# Reading an antibody interface on an HD domain-containing protein

The starting design was a 226-residue antibody Fv set against an HD domain-containing protein from Hyphomicrobiales. All structures and binding outcomes described here were computed, not measured.

Target sequence: MSELIDKAIAIATEAHEGQSSKTGGPFIDHVRRVAETVAGEDEKQVAWLHDVVEKGPGWTFERLREEGFSEAVVDAVDAMSKRDGEEYFAFVRRSIENPLARPVKRADLTDNLAQMRQMGGDDSKFAEGLRILNERYPT

Starting design: VH: QITLKESGPTLVKPTQTLTLTCTFSGFSLSTGVRQVSWIRQPPGKALEWLALIGLVEGGLNNPSLKSRLTVTKDTSKNQVVLTMTNMDPVDTATYYCARTGGTGGFDYWGQGTLVTVSS VL: DIQMTQSPSSLSTSVGDRVTITCRASQGIDTRLAWYQQKPGKAPKLLIYEASSLQSGVASRFSGSGSGTDFTFTISSLQPEDVATYFCQQASGDSFTFGQGTKLEIK

Numbering is sequential along each chain rather than following an antibody scheme. Binder residues carry the label VH or VL, and unlabelled residues belong to the target.

The Fv sat across two main stretches of the target. Along the first, a helix running into a loop from A10 to Q19, VH R34 formed a salt bridge with E17, and all three VH binding loops made backbone hydrogen bonds. Along the second, from E54 to E67, the VL loops met the loop around P57, while CDR-H2 reached the helical residues R63 and E67.

## Round 1: VH V56→H

Histidine replaced VH V56, a CDR-H2 residue nestled against I11, W59 and E67. This form of the binder was predicted to grip the target far less tightly than the starting design.

No reliable bound arrangement emerged, so its contacts were unknown. A larger, polar ring probably fitted poorly where valine had met two hydrophobic side chains.

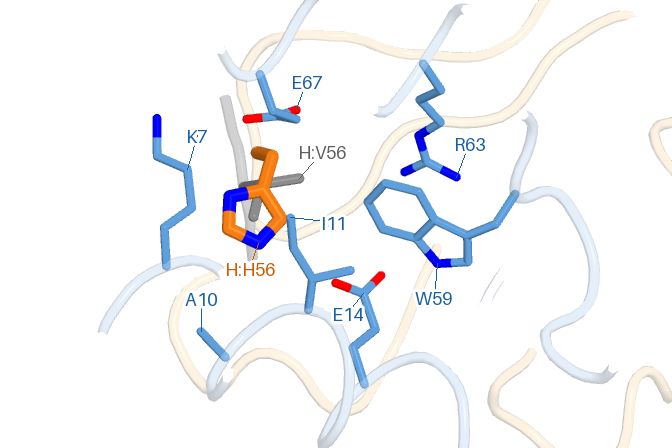
VH V56→H, with the old side chain in gray, the new one in orange, and target residues including I11, W59 and E67 in blue. Dashes in these pictures mark polar contacts in a single prediction; the text goes by what most predictions agree on, which may be fewer bonds.

## Round 2: VH T103→N

In CDR-H3, VH T103 rested on G18 and was changed to asparagine. The variant performed far worse in the prediction than the starting design.

It could not be placed on the target with confidence. Threonine's methyl group may have suited the close approach to a glycine, and asparagine offered only a polar amide in its place.

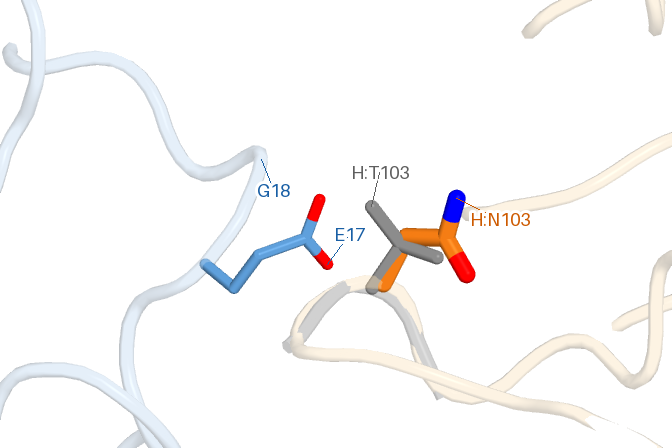
VH T103→N beside target residues E17 and G18.

## Round 3: VH L52→T

VH L52 in CDR-H2, which only grazed G58 and R63, became threonine. The edit left the modelled binder far less sticky toward the target.

The variant had no trustworthy pose, and such faint original contacts did not explain so large a loss. Leucine may have supported the shape of its own loop.

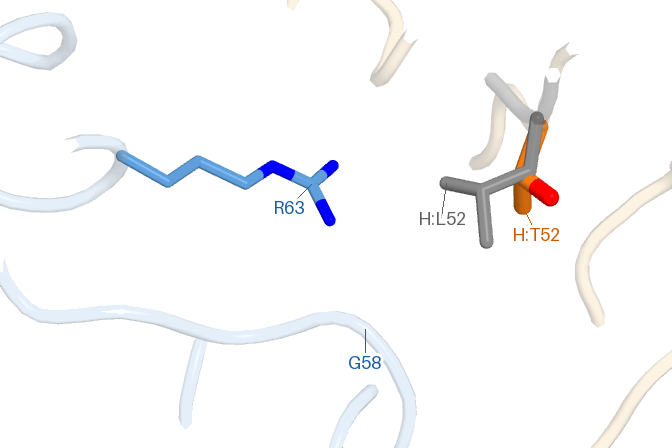
VH L52→T with target residues G58 and R63.

## Round 4: VH Q35→W

Tryptophan took the place of VH Q35, a CDR-H1 residue that lay against E14 and hydrogen-bonded to R63. The computed verdict was a large loss, and the starting design remained the best design so far.

The bound position was too uncertain to read. Glutamine had bridged the two stretches of the target, in a space probably too confined for a rigid indole ring.

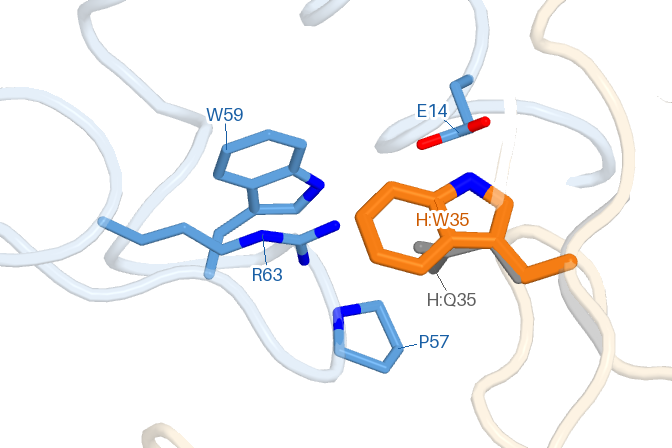
VH Q35→W laid onto the earlier design's pose, among target residues E14, P57, W59 and R63.

## Round 5: VL A91→S

VL A91, in contact with P57 from CDR-L3, was changed to serine. The outcome for predicted binding was an improvement, and the edit was carried forward.

Serine kept the P57 contact and made no new hydrogen bond to the target, so the contacts left the gain unexplained. Its hydroxyl might have steadied the binder's loop while adding little bulk.

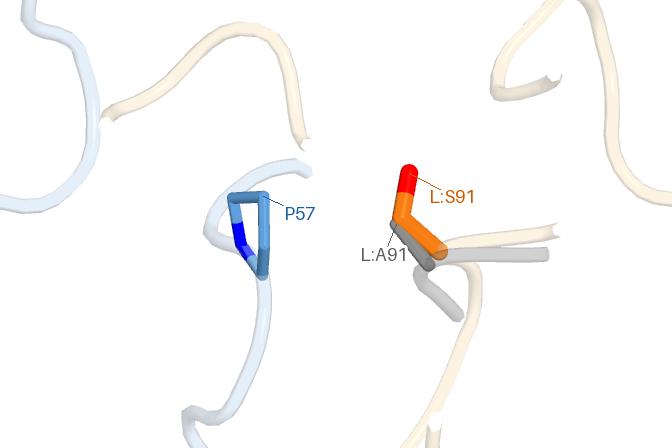
VL A91→S next to target residue P57.

## Round 6: VH G104→K

Lysine replaced VH G104, a CDR-H3 residue that just brushed P57. This form was expected to hold the target far less tightly than the best design so far.

The lysine found no stable partner. Although VH L60 gained contact with R63, both VH Q35 and VH G58 lost their hydrogen bonds to that arginine, and VH V56 left E67. Making room for a long side chain apparently disturbed the wider interface.

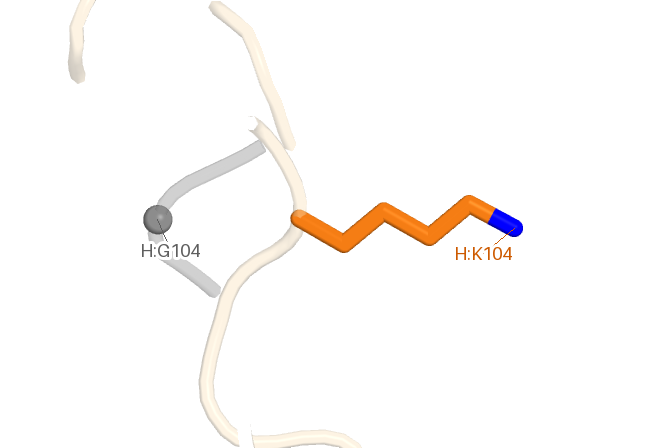
VH G104→K, with the old binder laid onto the new pose and no target residue near enough to draw.

## Round 7: VH G58→S

VH G58 in CDR-H2, whose backbone hydrogen-bonded to R63 and E67, became serine. Against the target, the variant was predicted to outperform the best design so far, and the edit was kept alongside VL A91→S.

Serine preserved the backbone bonds and added a side-chain hydrogen bond to E67. A small hydroxyl donor is a natural partner for a carboxylate, which likely accounted for the gain.

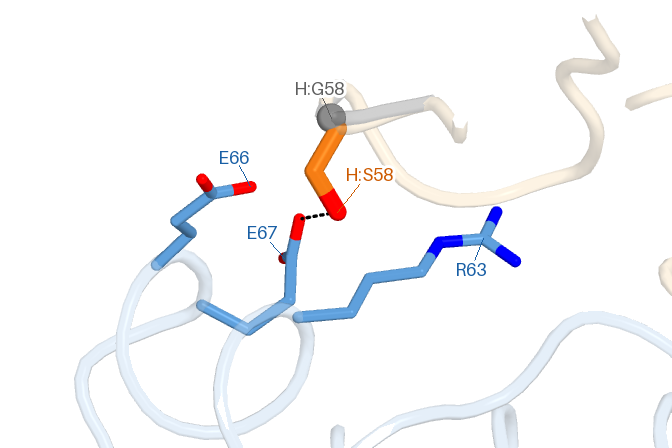
VH G58→S with target residues R63, E66 and E67.

## Round 8: VH L52→Q

VH L52, still only skimming G58 and R63, was this time changed to glutamine. In the model, this made the binder far less sticky than the best design so far.

Glutamine made no lasting target contact. VH Q35 lost its hydrogen bond to R63 and one it had by then formed with the P57 backbone. VH V56 traded E67 for E14, while VH G59 and VH L60 picked up R63. Since both polar replacements fared badly, leucine's hydrophobic bulk probably helped position its neighbours.

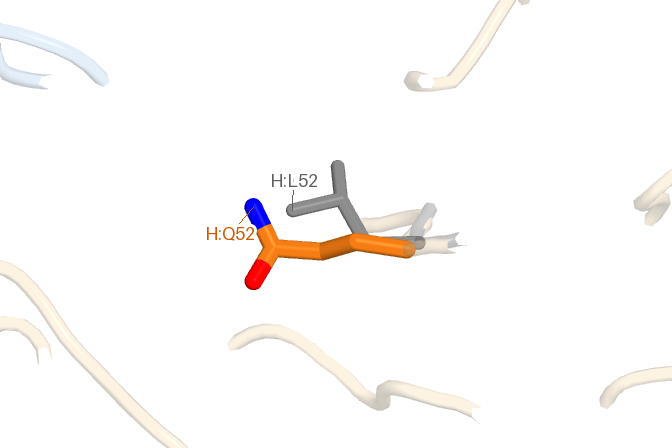
VH L52→Q, with the old binder laid onto the new pose and no target residue within drawing range.

## Round 9: VH G102→H

Histidine was substituted for VH G102, whose backbone tied CDR-H3 to the E17 backbone and to Q19 through hydrogen bonds. The predicted verdict was a heavy loss against the best design so far.

Histidine leaned on E17 and G18, but those bonds disappeared and the pose shifted. New contacts formed with T13 and E14, while VH Q35 let go of P57 and R63, and VH V56 of E67. Having no side chain had probably let glycine bring the two backbones together.

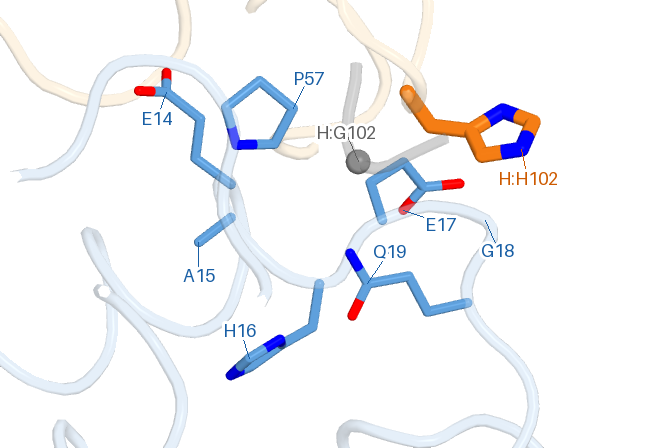
VH G102→H with the target stretch from E14 to Q19 and with P57.

## Round 10: VH G54→Q

VH G54 in CDR-H2, in marginal contact with E14 and R63, became glutamine. The result was a steep decline in computed binding, and glycine stayed.

No dependable complex was obtained. Glutamine may have crowded the space between E14 and R63, or the loop may have needed backbone angles that glycine adopts most easily.

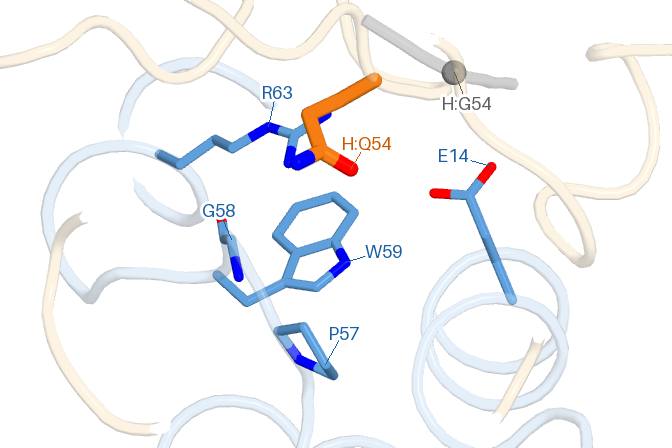
VH G54→Q laid onto the earlier design's pose, near target residues including E14, W59 and R63.

## Round 11: VH Q35→R

Arginine replaced VH Q35, which touched E14 and hydrogen-bonded to R63 and the P57 backbone. The arginine form was predicted to grip less tightly than the best design so far and was set aside.

It kept the E14 and P57 contacts and added a salt bridge to E14, but put a positive charge beside R63 where the hydrogen bond had been. Elsewhere, contacts with E17 and R63 were gained, and VL F96 lost G58. Repulsion and extra bulk plausibly outweighed the salt bridge. Together with the tryptophan result, this suggested that a modest, neutral side chain best suited a site between opposite charges.

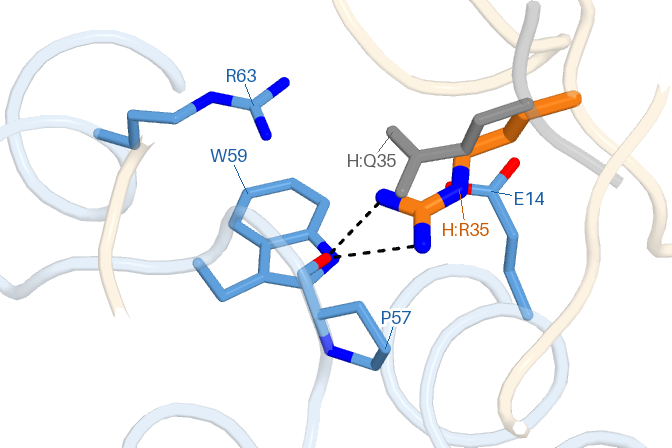
VH Q35→R among target residues E14, P57, W59 and R63.

## Round 12: VH V33→F

VH V33 in CDR-H1, which sat against E17, was enlarged to phenylalanine. The variant performed better in the prediction than the best design so far, and the edit joined the two serines.

The ring spread across T13, E14 and E17, and neighbouring VH R34 now also pressed against E17. Broader coverage of the helix surface was the likely benefit, since even threonine and glutamate offer carbon atoms for a ring to rest on.

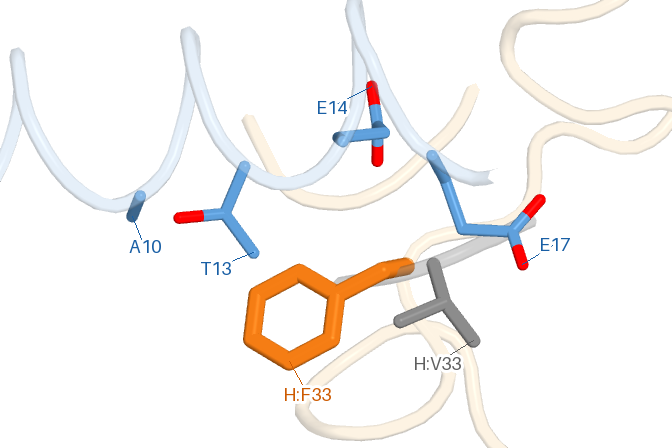
VH V33→F with target residues A10, T13, E14 and E17.

## Round 13: VH S58→D

Aspartate replaced VH S58, which bonded to R63 and E67 through its backbone and to E67 through its hydroxyl. The edit rendered the modelled binder far less sticky than the best design so far, so serine was retained.

Those bonds vanished, leaving a negative charge near E67. VH Q35 also lost its hydrogen bonds and VH F33 slipped off E14, and new contacts from VH L60 and VL G93 did not compensate. Repulsion between carboxylates probably dislodged a loop that had accommodated glycine and done better with serine.

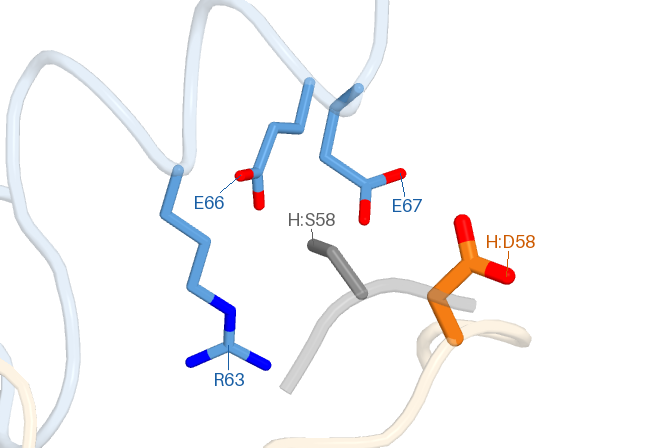
VH S58→D with target residues R63, E66 and E67.

## Round 14: VL F96→L

VL F96 in CDR-L3, lying over P57 and G58, was changed to leucine. The computed verdict was roughly neutral, and the best design so far kept its phenylalanine.

Leucine retained only a light touch on G58. The ring's contacts therefore seemed to contribute little, or their loss was offset in a way the contacts did not reveal.

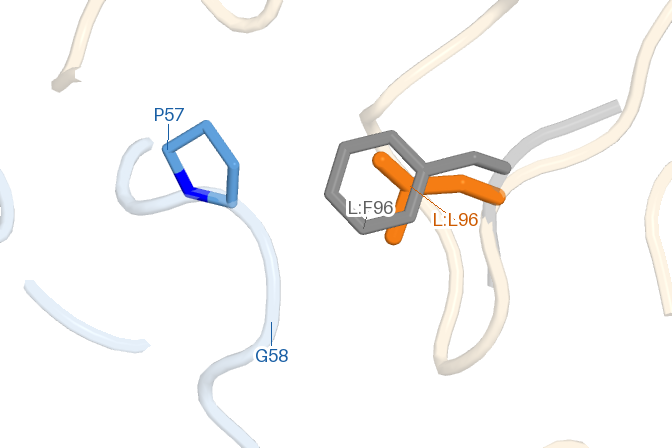
VL F96→L beside target residues P57 and G58.

## The best design overall

The best design combined VH V33→F / VH G58→S / VL A91→S. It ranked far above the start in predicted binding, and its interface was modelled with confidence.

Final design: VH: QITLKESGPTLVKPTQTLTLTCTFSGFSLSTGFRQVSWIRQPPGKALEWLALIGLVESGLNNPSLKSRLTVTKDTSKNQVVLTMTNMDPVDTATYYCARTGGTGGFDYWGQGTLVTVSS VL: DIQMTQSPSSLSTSVGDRVTITCRASQGIDTRLAWYQQKPGKAPKLLIYEASSLQSGVASRFSGSGSGTDFTFTISSLQPEDVATYFCQQSSGDSFTFGQGTKLEIK

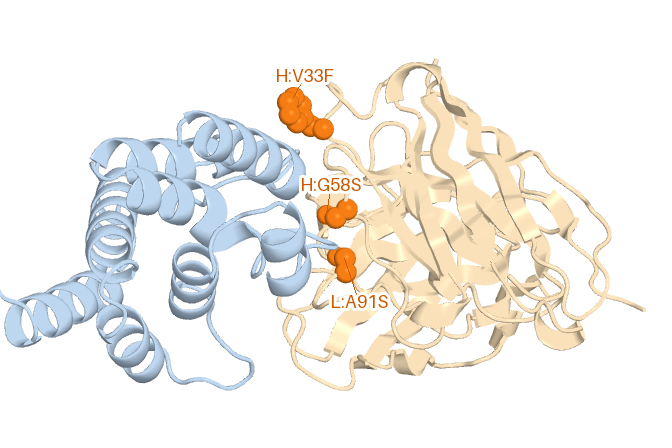
The whole final complex, with the target in pale blue, the binder in pale orange, and the side chains from VH V33→F / VH G58→S / VL A91→S as orange spheres.

## What this target wants from a binder

The predictions favored an interface carried mainly by VH. They preferred an aromatic ring at VH 33 across T13, E14 and E17, next to the VH R34 salt bridge, and neutral glutamine at VH 35 between E14 and R63. They also favored compact, hydrophobic valine at VH 56 against I11 and W59, a small hydrogen-bond donor at VH 58 facing E67, and threonine at VH 103 on G18. Near P57, serine was preferred to alanine at VL 91, while VL 96 accepted phenylalanine or leucine.

They argued against large side chains in place of VH G54, VH G102 or VH G104, polar replacements for VH L52, and extra bulk at VH 35 or VH 56. They also disfavored a positive charge beside R63 and a negative one beside E67. Several of these sensitive residues hardly met the target, so sparse contact was a poor guide to which positions could safely change.